User: How can a small helical binder grip a surface that mixes greasy side chains, charges and exposed backbone? The target is a CheW-like domain-containing protein from unclassified Betaproteobacteria.

Target: MVRKTSLREFQQALAAKIADAGGETAPHARLGVQSGGRLWLIRLDEAGEVLPVPEITPVPLTRPWFIGMANIRGNLASVVDFAGFIGETATERAPGCRLVLFAESFRIHSGLVVERMMGLRNILQFSAEPEGADRPWIRATFRDNEARRWYELDVRALVSDDDFLQVGI

Starting minibinder: SSYEEMINLSDESKEGKAILKIILMTRHSARVAEEDPKKARRLYNKVRKLVEEFVKENGEKKAKGLKEILDDLDKFVEEREQ

Reply: It has to cover the nonpolar patches while leaving partners for any polar groups it buries. Here, binder helices 2 and 4 lie against the target's N-terminal helical stretch, while helix 1 and the following loop meet the strand around target Leu120. All structures and outcomes here are computed, and none is measured experimentally.

User: What do L24R, R27M and L73V do in the first round?

Reply: The variant is predicted to bind far worse, with no reliable pose. In the parent sequence, the best design so far, Arg27 hydrogen-bonds to the backbone of target Leu44 and Ala47, which methionine's side chain cannot do. Binder Leu73 rests on target Phe10, and Leu24 grazes target Leu120. Any of these mutations could be responsible.

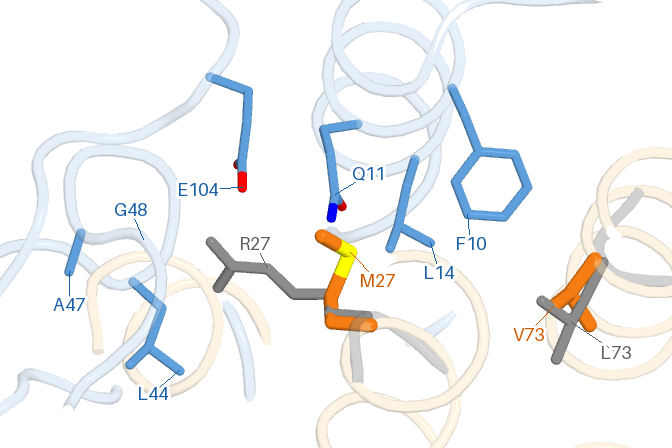
R27M and L73V overlaid on the parent's pose near target Phe10, Leu44 and Ala47, with old side chains gray, new ones orange and target residues blue. Throughout, dashed lines are the polar contacts of just the one model drawn; the text goes by what most predictions agree on, which may be fewer bonds.

User: What about E68H and I69L in helix 4?

Reply: Predicted affinity increases, and both are carried forward. Ile69 touched target Leu14, whereas Leu69 lies against target Lys17 and Ala21. His68 makes no lasting contact, so leucine's fit is the likelier cause, though it is not isolated.

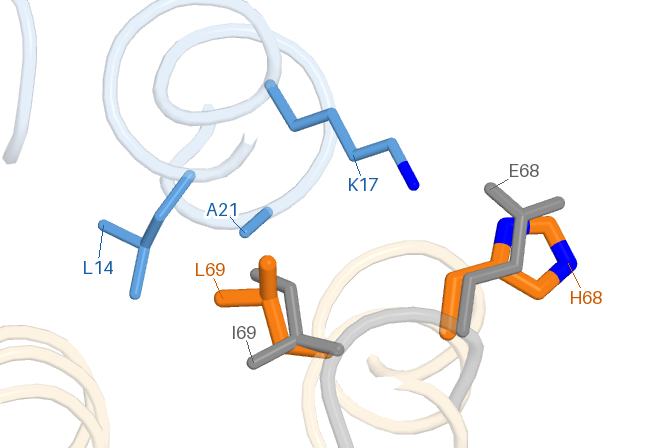
I69L and E68H beside target Leu14, Lys17 and Ala21.

User: And E12F, in the loop after helix 1?

Reply: This mutation is predicted to be helpful and joins the parent sequence. Glutamate touched target Thr25 and hydrogen-bonded to Asn122. Phenylalanine gives up that bond but also reaches target Ala29, Leu120 and Arg121, suggesting that covering this patch is worth more.

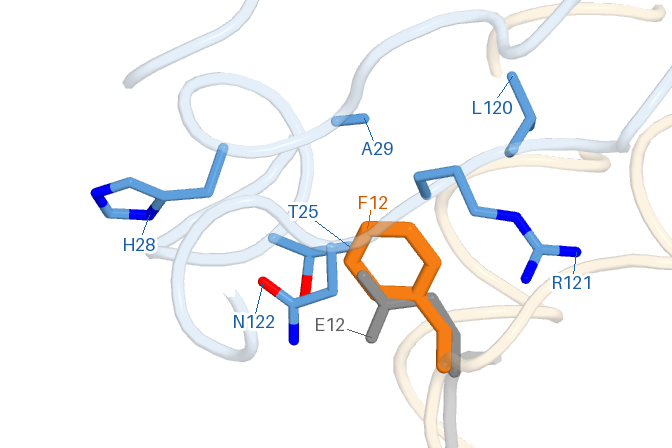
E12F among target Thr25, Ala29, Leu120, Arg121 and Asn122.

User: How do L9A and D11G fare?

Reply: They are predicted to be harmless, but are not kept. Binder Leu9 lay along target Met117 to Gly119, and Asp11 hydrogen-bonded to the backbone of target Leu120 and Asn122. Neither replacement holds a contact. Binder Ile7 now meets target Leu120, which may compensate.

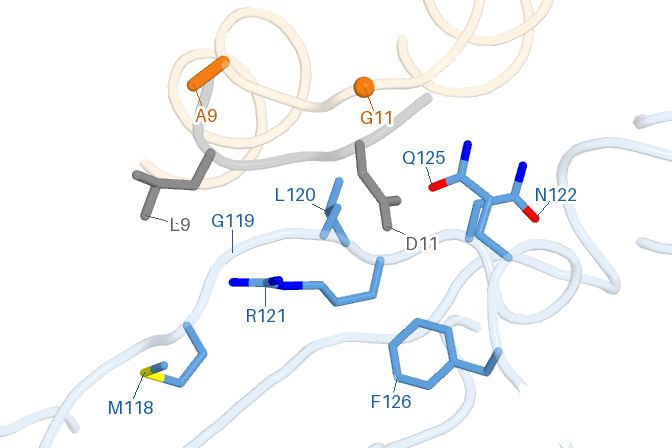
D11G and L9A along target Met118 to Asn122.

User: Next come E5W, M6F and F12H.

Reply: These score below the parent sequence. Binder position 5 loses its salt bridge to target Arg98, and position 6 leaves target Leu31, Val50, Met117 and Leu120. His12 bonds to the backbone of target Leu120 but covers less than phenylalanine did. The losses cannot be weighed separately.

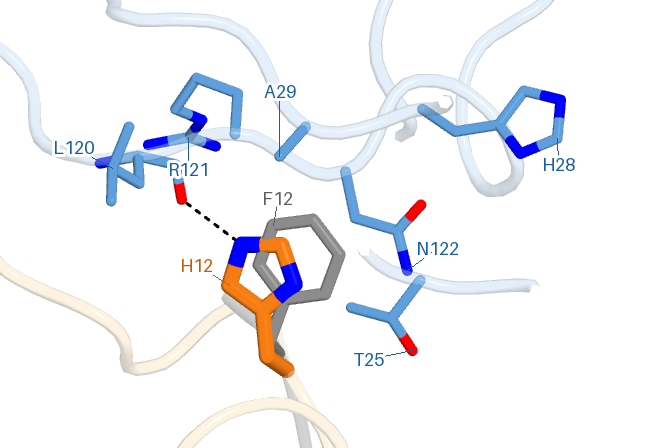
F12H near target Ala29, Leu120 and Asn122.

User: What happens with L20M, L66E and E79D?

Reply: Predicted affinity decreases. Met20 keeps leucine's contacts and adds target Ala26, but Glu66 abandons target Ala21, and the shorter Asp79 loses the hydrogen bonds to target Lys4 and Thr5. Those losses in helix 4 are plausible causes.

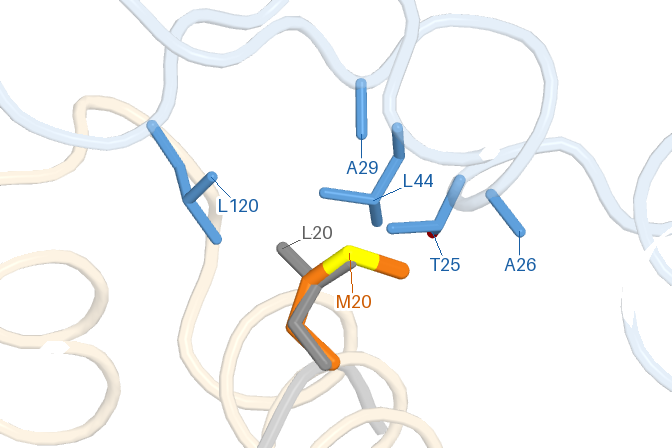
L20M beside target Thr25, Ala26, Ala29 and Leu120.

User: What if the only mutation is E79Q?

Reply: Predicted binding is essentially unchanged, so Glu79 stays. Glutamine still lies against target Lys4 and bonds to the backbone of Thr5, so the negative charge appears unnecessary.

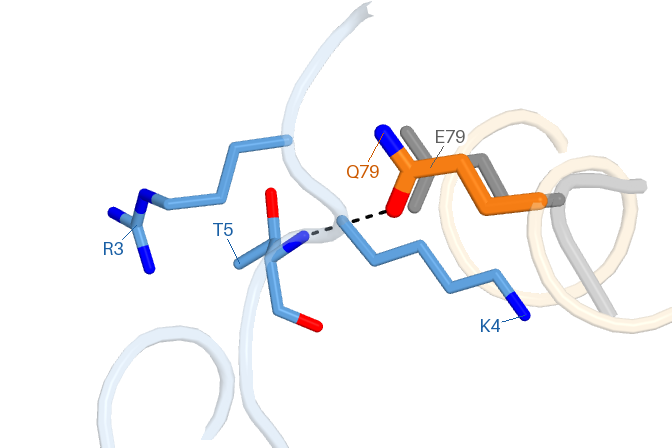
E79Q beside target Arg3, Lys4 and Thr5.

User: And S2L with R80Q, near the binder's two ends?

Reply: The pair scores level with the parent sequence and is dropped. Leu2 trades serine's hydrogen bond to target Val50 for wider contact, extending to Leu51, Pro52 and Arg98. Gln80 loses arginine's bond to the backbone of target Thr5. The effects may cancel, or both may be small.

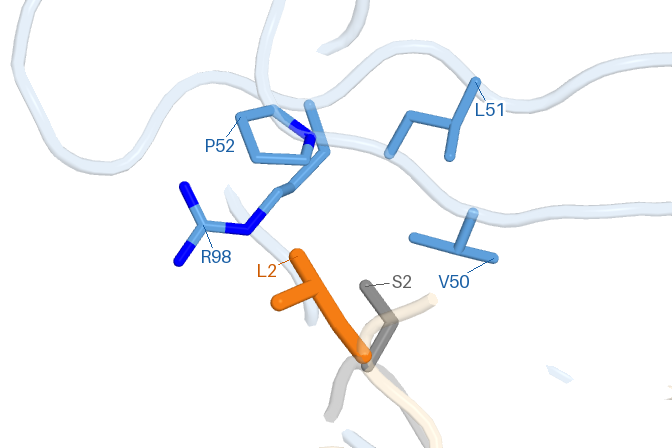
S2L against target Val50, Leu51, Pro52 and Arg98.

User: What do R27P and R31P do in helix 2?

Reply: Predicted affinity decreases sharply. The prolines keep some nonpolar contact, but Arg27's bonds to the target backbone vanish, along with Arg31's salt bridge to target Glu104. Proline also lacks the amide hydrogen a helix needs, so distortion may contribute.

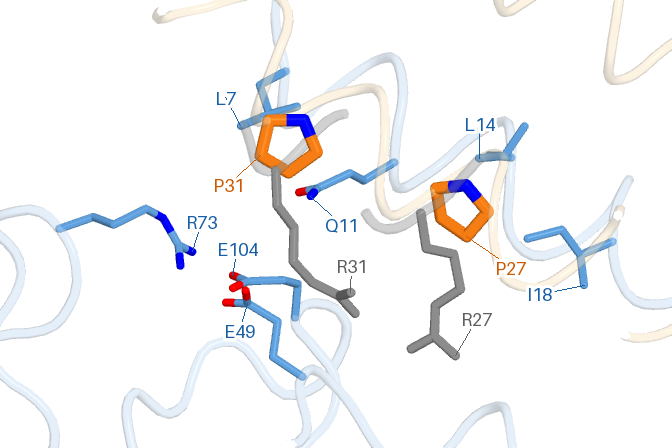
R27P and R31P facing target Leu7, Leu14, Glu49 and Glu104.

User: How about L9F, I23V and E34K?

Reply: The combination is predicted to be harmful. Phe9 loses leucine's hold on target Met117 to Gly119, Val23 touches target Ile18, and Lys34 gives up a faint contact with target Leu7. Since the Leu9 contacts proved dispensable earlier, these changes explain little.

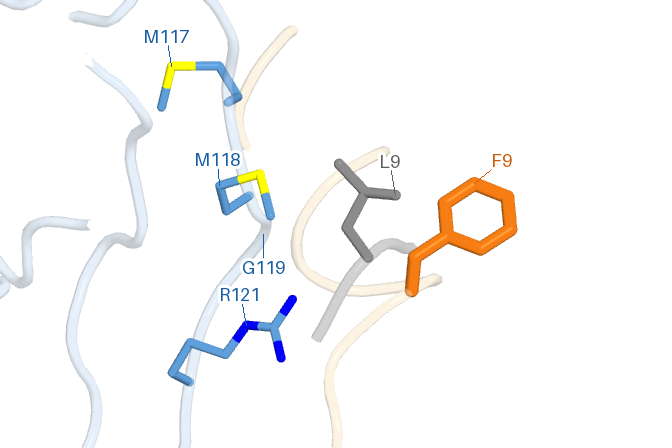
L9F near target Met117, Met118, Gly119 and Arg121.

User: The next round has L9A, R31W and H68E.

Reply: This variant is predicted to bind better and becomes the parent sequence. Trp31 forfeits the salt bridge to target Glu104, but keeps target Leu7 and Glu49 and adds Leu51, Ile72 and Arg73. Ala9 leaves the target strand, and the restored Glu68 has no steady partner. The broad indole ring probably supplies the gain, though it is not tested alone.

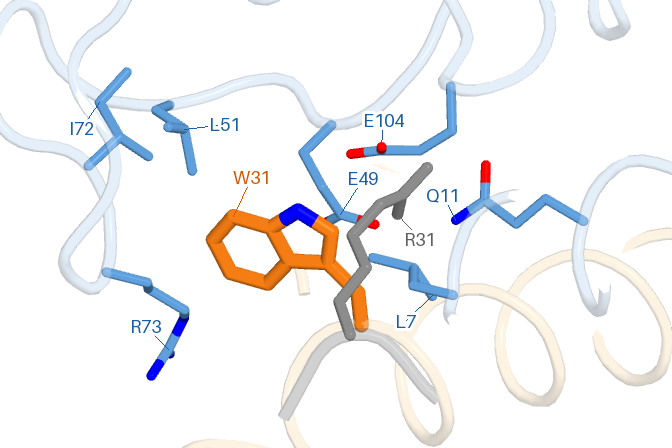
R31W among target Leu7, Glu49, Leu51, Ile72 and Arg73.

User: What follows from F12S, D72R and F76L?

Reply: The design scores far below the parent sequence, and no dependable complex emerges. The mutations remove the binder's Phe12 ring and the Phe76 ring that covered target Thr5, Ser6, Leu7 and Phe10. They also put a positive charge where Asp72 paired with target Lys17. Each could hurt.

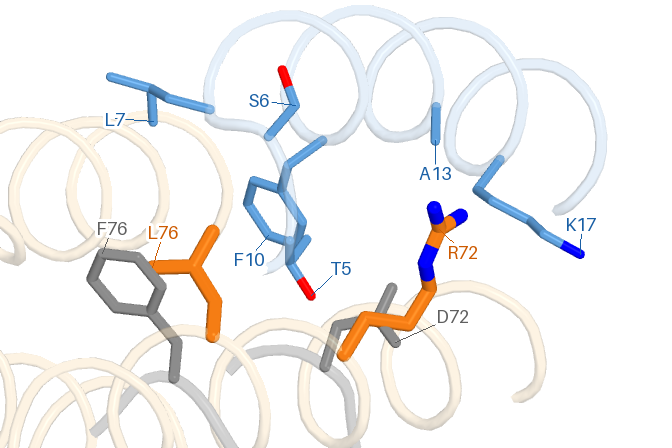
F76L and D72R near target Leu7, Phe10 and Lys17.

User: And I7A, I19L and F76H?

Reply: They are predicted to bind worse. Ala7 only brushes target Leu120, where isoleucine sat firmly, while Leu19 still meets target Gly22. Of phenylalanine's partners, His76 retains only target Phe10. Reduced nonpolar coverage at positions 7 and 76 is a reasonable explanation.

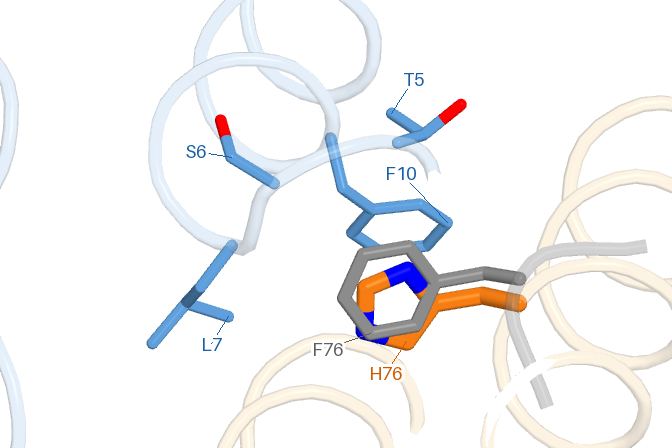
F76H beside target Thr5, Ser6, Leu7 and Phe10.

User: What about F76Y alone?

Reply: It is predicted to be harmless, and Phe76 stays. Tyrosine preserves the ring's contacts and adds a hydrogen bond to the backbone of target Leu7. That bond brings no evident gain, perhaps because it merely replaces one to water.

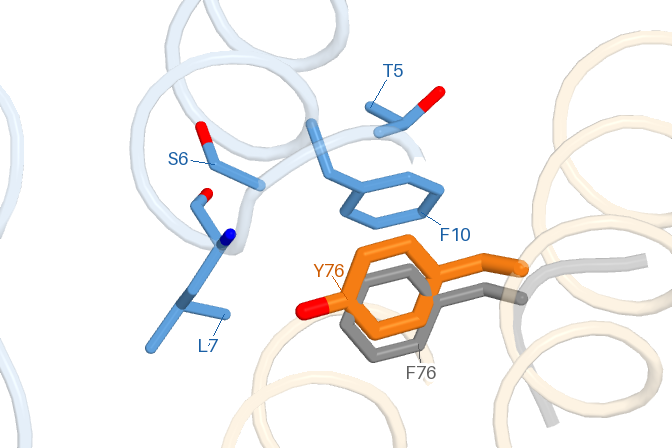
F76Y against target Thr5, Ser6, Leu7 and Phe10.

User: How do F12Y and F76L fare together?

Reply: Predicted affinity decreases greatly. Tyr12 bonds to the backbone of target Ala29 but loses target Leu120 and Arg121. Leu76, like histidine there, holds only target Phe10. This fits a need for a large ring at position 76, although Tyr12 may share the blame.

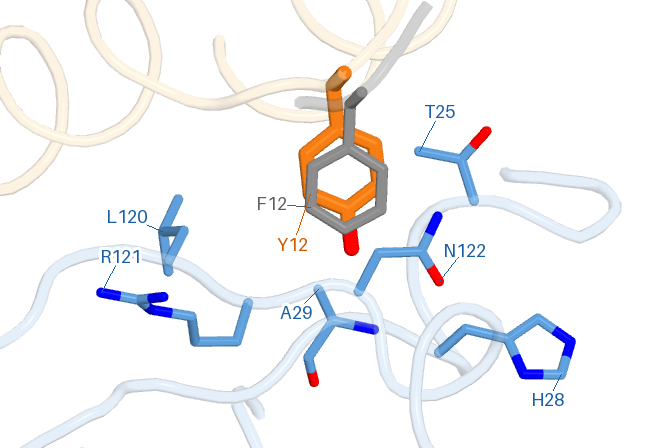
F12Y near target Thr25, Ala29, Leu120 and Asn122.

User: What of S2Q, F12W and I19E?

Reply: Predicted affinity holds steady, so none is adopted. Trp12 covers much of phenylalanine's patch, adds target His28 and bonds to the backbone of Leu120. Gln2 gains a hydrogen bond to target Arg98, and Glu19 exchanges contact with target Gly22 for bonds to Thr25 and Ala26. Again, extra hydrogen bonds bring no net benefit.

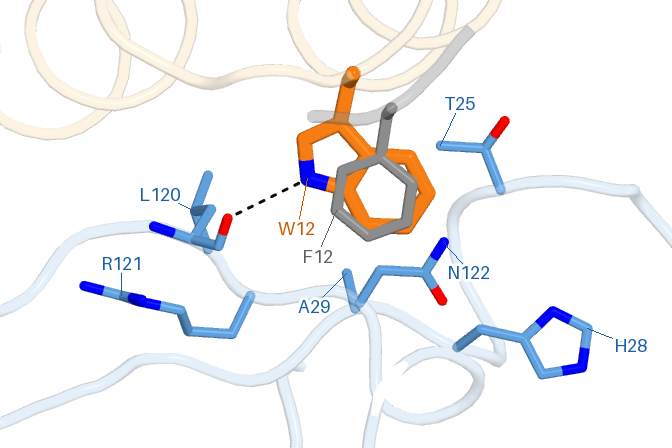
F12W among target Thr25, His28, Ala29, Leu120 and Asn122.

User: What do Y3E, G16A and R27Q do?

Reply: The variant is predicted to bind much worse. Gln27 touches only target Leu14, whereas arginine reached the backbone of target Leu44, Ala47 and Gly48, probably donating to their carbonyls. Glu3 loses tyrosine's contacts with target Gly48 and Val50, while Ala16 settles against target Thr25. Both losses may matter.

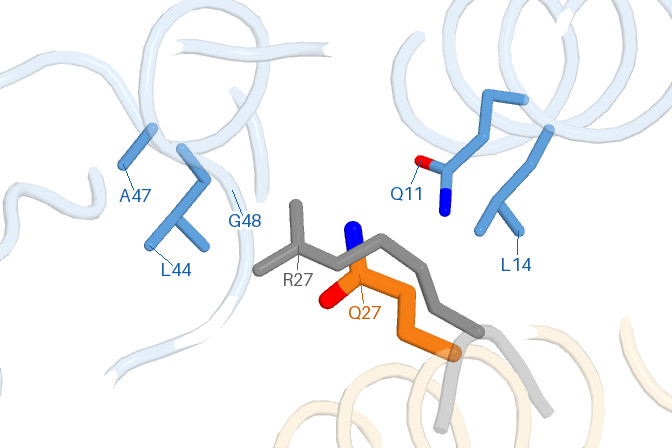
R27Q near target Leu14, Leu44, Ala47 and Gly48.

User: And I19P, L66A and D72M?

Reply: This set scores below the parent sequence. Met72 touches target Phe10, Ala13 and Lys17 but cannot form aspartate's salt bridge. Ala66 loses target Ala21, and Pro19 leaves target Gly22 and may strain helix 2. No single cause stands out.

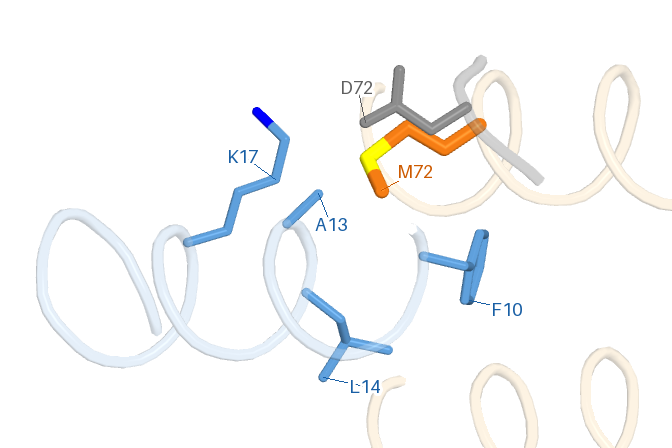
D72M beside target Phe10, Ala13 and Lys17.

User: Which design comes out best overall?

Reply: The one carrying L9A, E12F, R31W and I69L, which is predicted to bind far better than the start, with a confidently modelled interface.

Final sequence: SSYEEMINASDFSKEGKAILKIILMTRHSAWVAEEDPKKARRLYNKVRKLVEEFVKENGEKKAKGLKELLDDLDKFVEEREQ

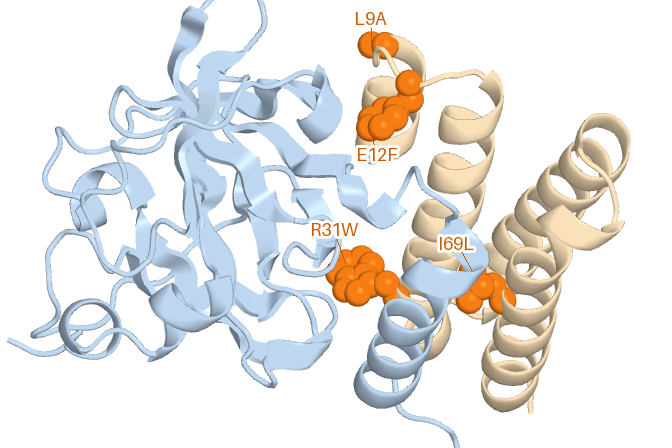
The final complex, with the target pale blue, the binder pale orange and side chains that differ from the start as orange spheres.

User: So what does this target want from a binder?

Reply: The predictions favor large rings at three binder positions: phenylalanine or perhaps tryptophan at 12, by target Ala29 and Leu120; tryptophan at 31, by target Leu51 and Ile72; and phenylalanine or tyrosine at 76, over target Leu7 and Phe10. They also favor Arg27 reaching the target backbone, leucines at 66 and 69 by target Ala21, and Asp72 opposite target Lys17.

They disfavor replacing Arg27, shrinking the rings, reversing the charge at 72 and putting proline in helix 2. Most of this evidence comes from combined mutations, and only the gain from Phe12 is isolated. Overall, covering nonpolar surface while preserving the existing polar anchors looks more promising than adding hydrogen bonds.